Target, 4a-hydroxytetrahydrobiopterin dehydratase from a Porticoccaceae bacterium: MNNILNKRVSHDKNDKILLHKSELKQYFSNLPDWQIRTIDKKNTLYKSYKLNSFSHAIQFAEKINVIANKNDHHPRLIINWGKLEIYWWSHDMGGINMNDVIMAHNTDTLFKSM

Starting design, a 73-residue minibinder: EEEEEIEEIEELLEEIKKKVEFDVYVFPDGGIWEVVIEIDYDGKEREFTRRSKDPLKALLVLLRAVLRVLESQ

Modelled complex:
Amino acid sequence: MNNILNKRVSHDKNDKILLHKSELKQYFSNLPDWQIRTIDKKNTLYKSYKLNSFSHAIQFAEKINVIANKNDHHPRLIINWGKLEIYWWSHDMGGINMNDVIMAHNTDTLFKSM
Amino acid sequence: EEEEEIEEIEELLEEIKKKVEFDVYVFPDGGIWEVVIEIDYDGKEREFTRRSKDPLKALLVLLRAVLRVLESQ
């Protein structure tokens, strides 16, 4: 099936291989509503979460910051009324690698626990 | 305290929303946050930014600054 559930973020350069769109497809059944979007010609994993209020979006952002700091891997967040948009990508590699897939999954898990 | 900050933030967002389209960007960087508000008015993009260990406080400061600029027009 897939093996995201037991994977951890790794900062070993050998584990930070850029993933092509075809390679990413195998993970999308476990990443519902995530999309590939381009920022400055770099592919990113993107999702928009619907929330009940701006305060709930801020609370979610604070929880995301906790896991970002734990993993030393940080996303781009856009916070607006009733939603939070998130982009995961690896700045040093200029695209999407397995760390971004792992963090996208962790973000979904975090959202469901709210 | 934090609850009061959130309430003021929401009030300021409602006021600013009536005047301009805007986005809030939050960039966590190892315990420091960079908060950016971009507004688009009169066909021009304008950026307000602040770094802080407290992202809600930074956001509040920036929203007050944005509203002051908009009200001075």
């Amino acid at each position: 099936m897939n093996n995201i559930l037991n994977k951890r973020v790794s900062h070993d350069k050998n584990d930070k291989i850029l993933l092509h769109k075809s390679e990413l497809k195998q993970y999308f059944s476990n990443l519902p509503d995530w999309q590939i979007r381009t920022i400055d010609k770099k592919n990113t994993l993107y999702k928009s979460y619907k929330l009940n209020s701006f305060s709930h979006a801020i609370q979610f952002a604070e929880k995301i910051n906790v896991i970002a700091n734990k993993n030393d891997h940080h996303p781009r967040l856009i916070i607006n009324w009733g939603k939070l948009e998130i982009y995961w990508w690896s700045h040093d590699m200029g695209g999407i690698n397995m760390n971004d897939v792992i963090m996208a999954h962790n973000t979904d898990t975090l959202f469901k626990s709210m | 305290e934090e609850e009061e900050e959130i309430e003021e933030i929401e009030e300021l967002l409602e006021e600013i929303k009536k005047k301009v389209e805007f986005d809030v960007y939050v960039f966590p960087d190892g315990g420091i946050w960079e908060v950016v508000i971009e507004i688009d008015y009169d066909g021009k993009e304008r950026e307000f930014t602040r770094r802080s260990k407290d992202p809600l406080k930074a956001l509040l400061v920036l929203l007050r600054a944005v509203l002051r600029v908009l009200e001075s027009q």

The site on the target combines a helix carrying F54, S55, I58, Q59, E62 and N65 with a strand running from R76 to N80, flanked by loop residues H74, P75 and W81. The binder lays its first strand along that strand, while its two helices and W33, on its second strand, meet the target helix. Every structure and binding outcome here comes from computation, and nothing was measured. Each round mutates the template, the best design so far, beginning with the starting design.

Round 1 tests E2N/E14W in the binder's first helix, where E2 lies near the like-charged target E62 and E14 touches target W81. Incorporating the pair is predicted to leave affinity about the same, so the template stays. N2 makes no lasting contact, W14 still meets W81, and binder E10 loses its hydrogen bond to the backbone of target S55. Any benefit from removing the repulsion may be small or offset.

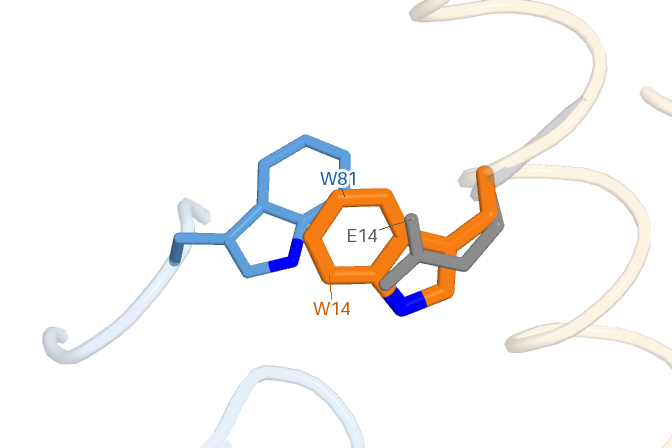
E14W beside target W81, with the old binder laid onto the new pose, the old side chain gray, the new one orange and target residues blue. In every panel, a dashed line is a polar contact in that particular model; the text follows the consensus of the predictions, so the two can differ.

Round 2 tests E10R/Y25F. Helix residue E10 hydrogen-bonds to the backbone of target S55, and strand residue Y25 rests against target R76 and I78. The pair is expected to weaken binding and is dropped. The variant cannot be placed reliably on the target, so any explanation is tentative, but arginine cannot accept a hydrogen bond as glutamate does.

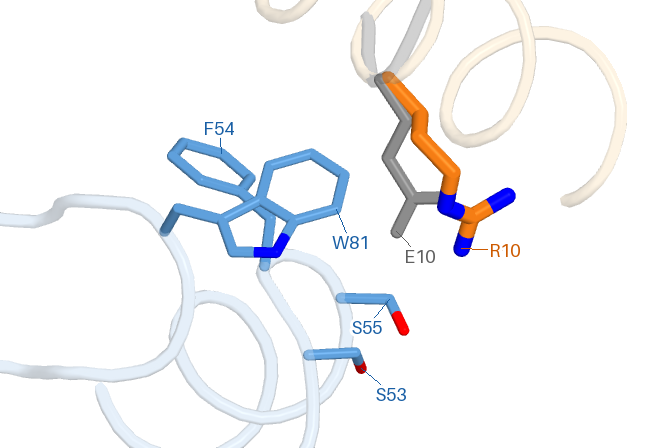
E10R near target S53, F54, S55 and W81, with the variant laid onto the earlier design's pose.

Round 3 tests V24P/P28F on the first strand. V24 pairs its backbone with target I79, and P28 touches target H74 and P75. As modelled, the pair leaves the binder holding the target far more tightly, and it becomes the template. The pose shifts: P24 nestles against target F54 and W81 and hydrogen-bonds through its backbone to target N80, while F28 contacts target H74 and pairs with the backbone of target L77. Binder F22 and V26 also reach target W81 and F54, respectively. Proline has no backbone NH to donate, so moving it from 28 to 24 plausibly favors a new strand register that buries more nonpolar surface.

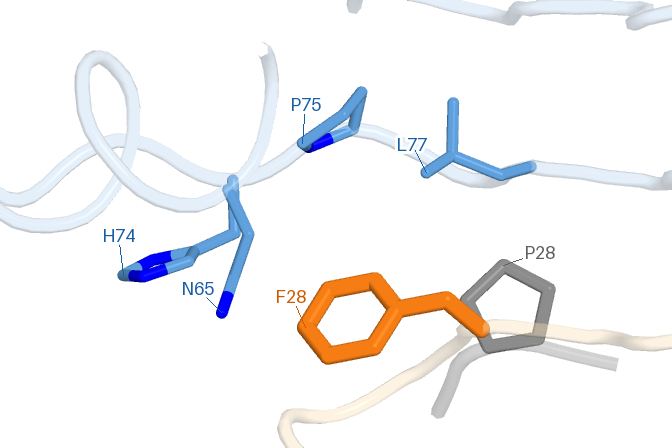
P28F with target N65, H74, P75 and L77, the old binder laid onto the new pose.

Round 4 tests F28M/L56K. F28 lies against target H74 and L77, and L56, in the second helix, against target I58 and E62. Relative to the template, the variant is predicted to bind better, and both mutations carry forward. M28 keeps the backbone pairing and touches target N65, P75 and L77. K56 retains the leucine's contacts and adds a salt bridge to E62, a likely source of the gain, though it is not tested alone.

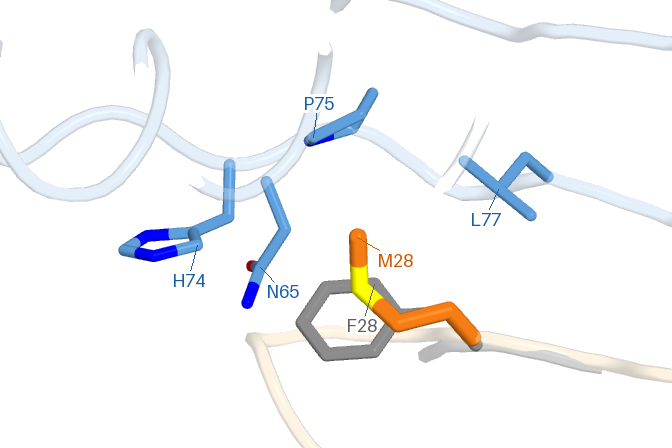
F28M among target N65, H74, P75 and L77.

Round 5 tests I6L/M28F. I6, in the first helix, touches target S55 and Q59, while M28 sits by target N65, P75 and L77. The predicted outcome is a gain, making this the template. L6 keeps the same partners, and F28 adds target H74 to those of methionine. The ring may fill this patch better, or leucine may suit the helix better than a β-branched residue. Phenylalanine's successful return also points toward K56 as the useful part of round 4.

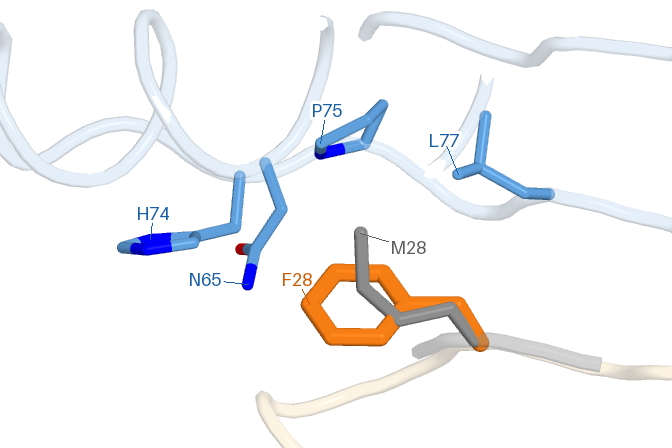
M28F among target N65, H74, P75 and L77.

Round 6 tests F27I/E34K. F27 leans on target I78, and E34, on the second strand, has no regular partner. Incorporating both is predicted to leave affinity roughly unaltered, and neither is kept. I27 still reaches I78 and K34 stays clear of the target, suggesting that this contact does not need an aromatic ring.

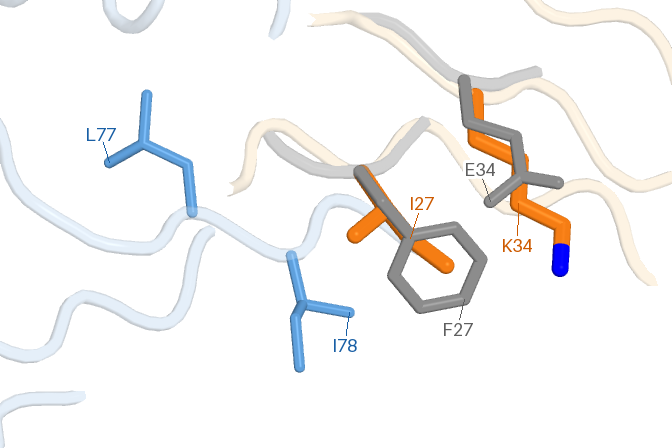
F27I/E34K, with target L77 and I78.

Round 7 tests E10S/P24Y. E10 hydrogen-bonds to the side chain and backbone of target S55, and P24 sits against target F54 and W81. The pair is expected to leave binding about as it is, so the template stands. S10 loses touch with the target, but Y24 preserves both aromatic contacts and the backbone bond to target N80. Another ring can apparently serve at 24, though a gain there could mask a loss at 10.

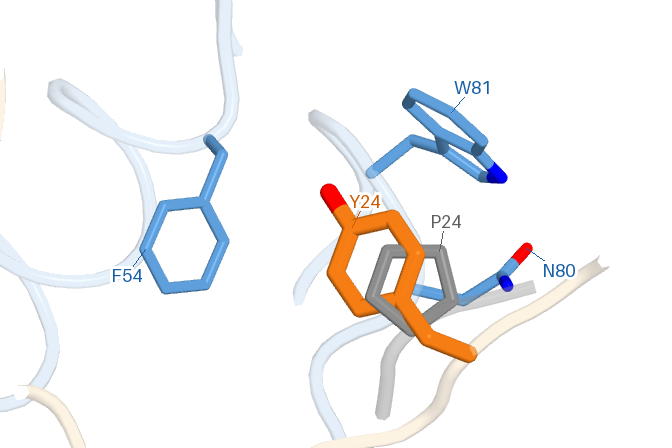
P24Y with target F54, N80 and W81.

Round 8 tests L6F/E10G/F27Y. L6 touches target S55 and Q59, E10 bonds to S55, and F27 meets target I78. By prediction, the trio leaves the binder attached far less tightly, and it is discarded. F6 trades S55 for target I58, G10 only grazes S55, and Y27 stays on I78. Since serine at 10 was tolerated, lost hydrogen bonds seem an incomplete explanation. Glycine may destabilize the helix, or F6 may be too bulky.

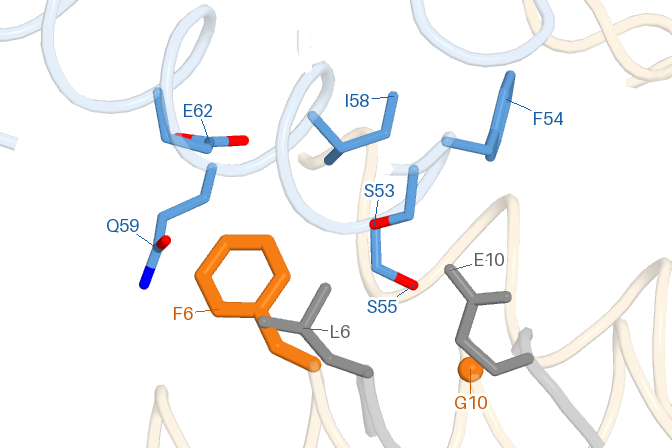
L6F/E10G with target S53, F54, S55, I58, Q59 and E62.

Round 9 tests F22R/P24A. Both old residues touch target W81, and P24 also contacts target F54 and N80. Relative to the template, this variant is predicted to bind far worse and is set aside. R22 remains on W81, but A24 keeps only F54, and binder K17 also leaves W81. Alanine is likely too small to span the two aromatics, and arginine may cover the tryptophan less well.

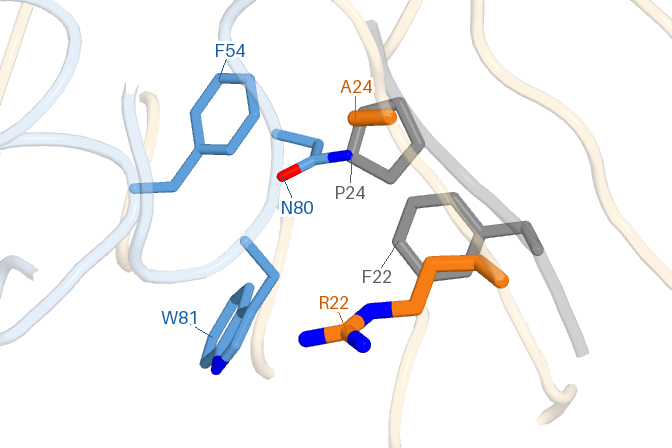
F22R/P24A with target F54, N80 and W81.

Round 10 tests F22V/D29E/L59V. On the first strand, F22 touches target W81 and D29 touches target R76; in the second helix, L59 meets target F54. The computed outcome is a gain, and all three enter the template. Both valines retain their predecessors' partners, and E29 forms a salt bridge with R76. Binder I9 also gains target F54 and S55, and binder E2 bonds to target Q59. Glutamate's extra reach is an appealing explanation, although the smaller valines may let the helices settle closer.

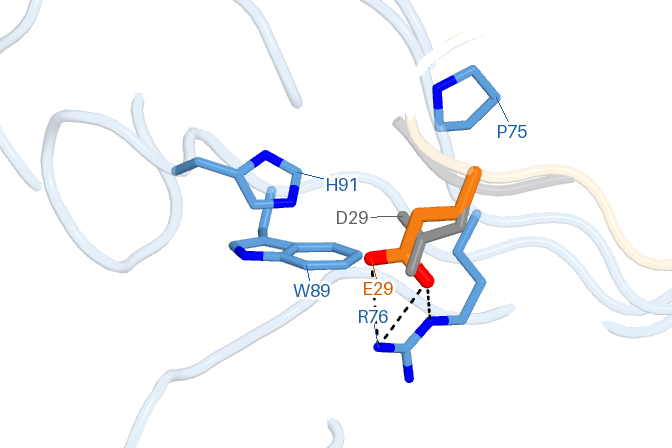
D29E with target P75, R76, W89 and H91.

Round 11 tests E2R/P24D. E2 bonds to target Q59 near target E62, while P24 spans target F54 and W81. Incorporating these is predicted to reduce affinity sharply, and they are dropped. R2 merely brushes E62, forming no salt bridge. D24 keeps F54 and the backbone bond to target N80 but loses W81, as do binder L13 and K17. A carboxylate probably fits poorly in this aromatic patch.

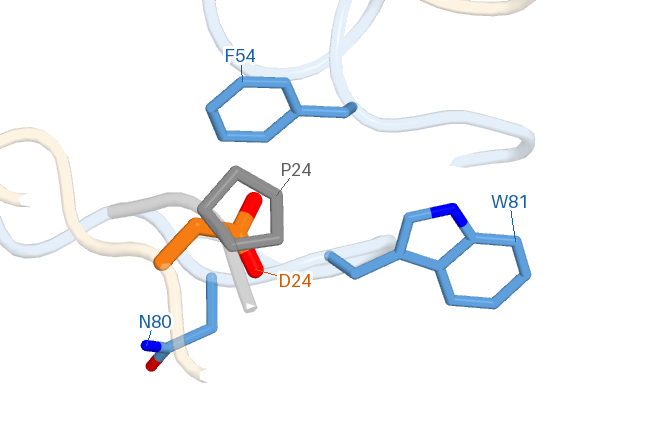
P24D with target F54, N80 and W81.

Round 12 tests F27I/E29Q, removing the ring that meets target I78 and the charge that pairs with target R76. The pair is expected to weaken binding, so the template is unchanged. I27 makes only a glancing contact with target L77, and Q29 hydrogen-bonds to R76 without a salt bridge. Because F27I was tolerated on an earlier template, the missing charge is the likelier cause.

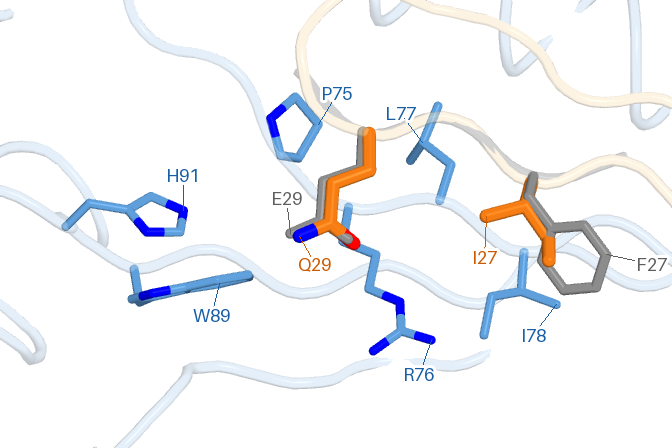
F27I/E29Q with target P75, R76, L77, I78, W89 and H91.

Round 13 tests E2D/F28L. E2 bonds to target Q59, and F28 contacts target N65, H74 and L77. As modelled, the binder holds on about as tightly, and the template is retained. D2 loses its bond and remains near target E62. L28 gives up H74 but keeps N65, L77 and the backbone pairing, so neither lost contact appears essential.

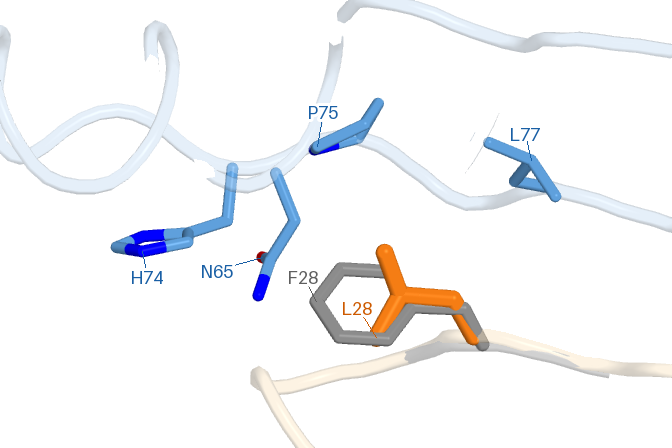
F28L among target N65, H74, P75 and L77.

Round 14 tests V26Q/F28V. V26 sits among target F54, I58 and I79 and pairs with the I79 backbone, while F28 pairs with target L77. Relative to the template, the variant is expected to bind far worse and is rejected. No dependable pose emerges, so its contacts are unknown. Glutamine would bring a polar amide into a hydrophobic pocket, and valine may underfill the space at 28.

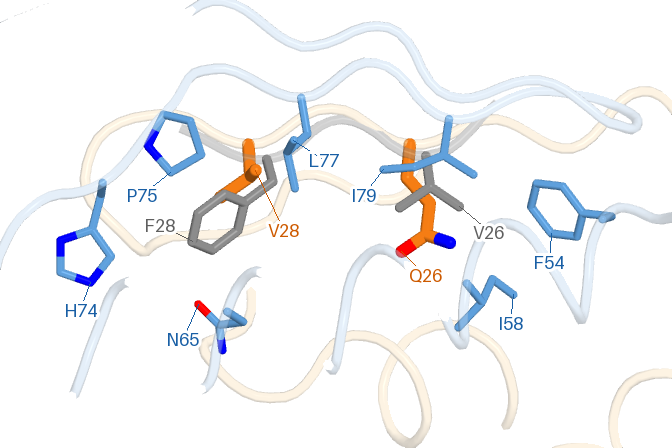
V26Q/F28V with target F54, I58, N65, H74, P75, L77 and I79.

Round 15 tests I9A/E29R. I9, in the first helix, touches target F54 and S55, and E29 forms the salt bridge to target R76. The predicted outcome is a large loss, and neither mutation is kept. A9 no longer reaches the target, and R29 puts a positive charge beside R76. Lost packing and new repulsion probably both contribute.

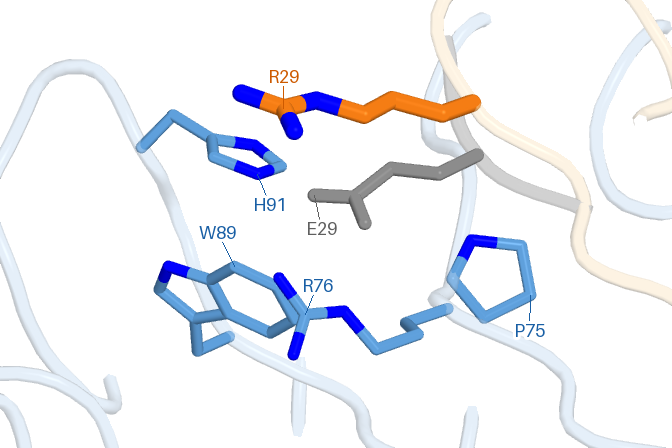
E29R with target P75, R76, W89 and H91.

Round 16 tests L13R/V22N/F27L. Helix residue L13 contacts target F54 and W81, V22 touches W81, and F27 meets target I78. Incorporating the trio is predicted to reduce affinity greatly, so the template stays. R13 remains against both aromatics, N22 loses contact, and L27 moves to target R76. Bringing charge and polarity to the nonpolar cluster around W81 is the likely cost.

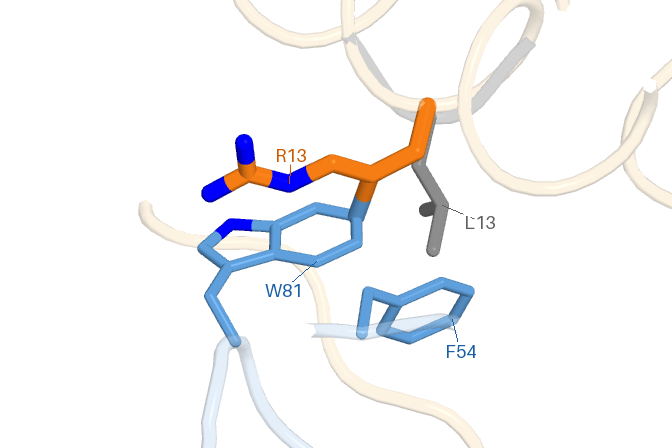
L13R with target F54 and W81, the old binder laid onto the new pose.

Round 17 tests K17M/W33I. K17, in the first helix, lies along target W81, and W33 covers target A61, E62, N65 and L77. The pair is expected to weaken binding considerably and is discarded. M17 still touches W81, but I33 has no persistent target contact. The broad indole seems to bridge the target's helix and strand in a way isoleucine cannot.

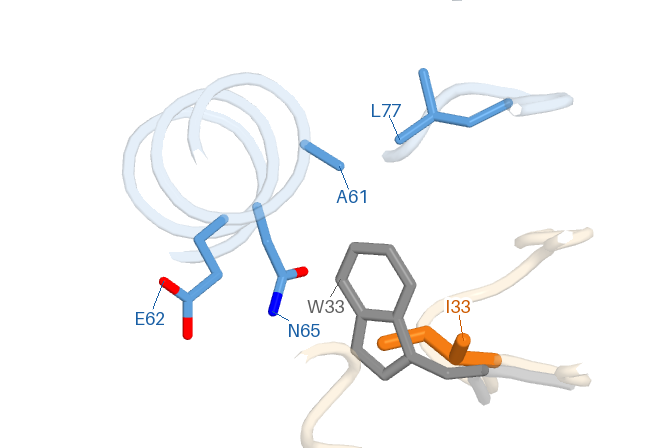
W33I with target A61, E62, N65 and L77.

Round 18 tests L13Q/P24V, changing two residues that each contact target F54 and W81. By prediction, the binder is left holding on far less tightly, and the template stands. Q13 keeps both partners, though with a polar side chain, while V24 loses W81 and the backbone bond to target N80. As with alanine and aspartate at 24, the predicted decline accompanies lost contact with W81, but each came with a second mutation.

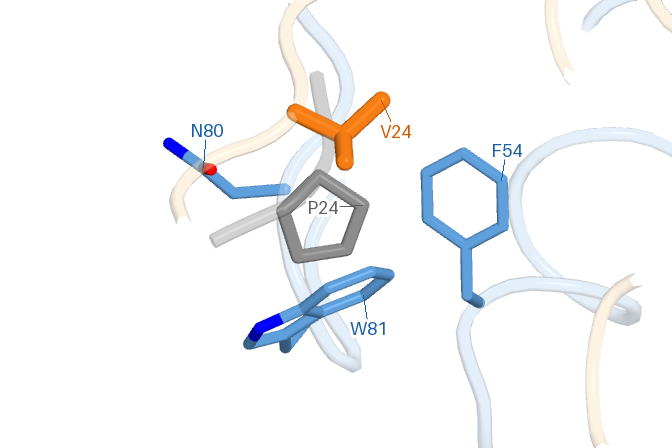
P24V with target F54, N80 and W81.

Round 19 tests L6M/D23F. L6 touches target S55 and Q59, and strand residue D23 hydrogen-bonds to target N80 and W81. Relative to the template, the variant is predicted to bind about the same and is not adopted. M6 adds target H56, while F23 makes no consistent contact. The bonds from D23 may be dispensable, or the added packing may compensate.

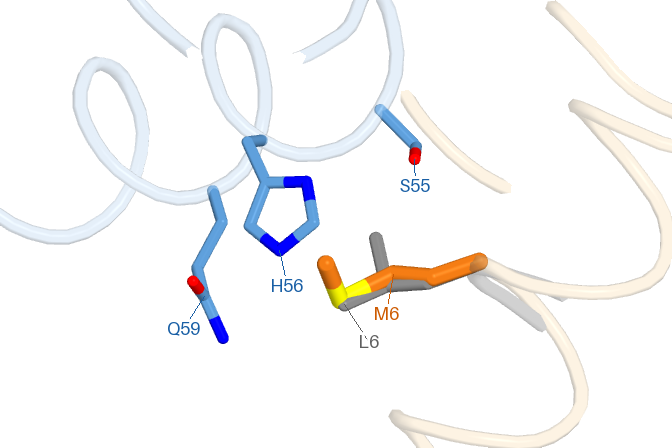
L6M with target S55, H56 and Q59.

The best design is the template from round 10, carrying I6L/F22V/V24P/P28F/D29E/L56K/L59V. It has a confidently modelled interface and is predicted to bind far better than the starting design.

Its sequence: EEEEELEEIEELLEEIKKKVEVDPYVFFEGGIWEVVIEIDYDGKEREFTRRSKDPKKAVLVLLRAVLRVLESQ

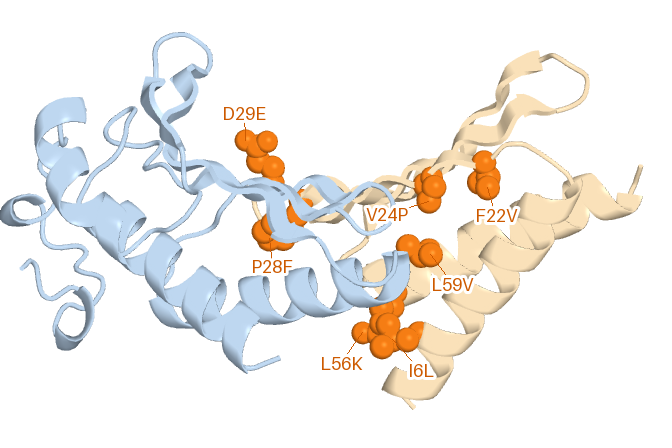
The final complex, with the target pale blue, the binder pale orange and side chains that differ from the start shown as orange spheres.

For this target, the predictions favor a binder strand that pairs with target I79 and L77 through positions 26 and 28, with valine at 26 and a sizable hydrophobic residue, such as phenylalanine or leucine, at 28. They favor a ring at 24, proline or tyrosine, spanning target F54 and W81, with nonpolar residues at binder 9, 13, 22 and 59 around it and tryptophan at 33 reaching both target helix and strand. At the edges, they favor glutamate at 29 for target R76 and lysine at 56 for target E62, while binder positions 2, 6, 23, 27 and 34 tolerate some substitution.

Because mutations came in groups, individual blame remains an inference. The changes to avoid appear to be polar or charged residues at binder 13, 22, 24 and 26, small side chains at 9, 24, 28 and 33, glycine or arginine at 10, and a neutral or positive residue at 29 facing target R76.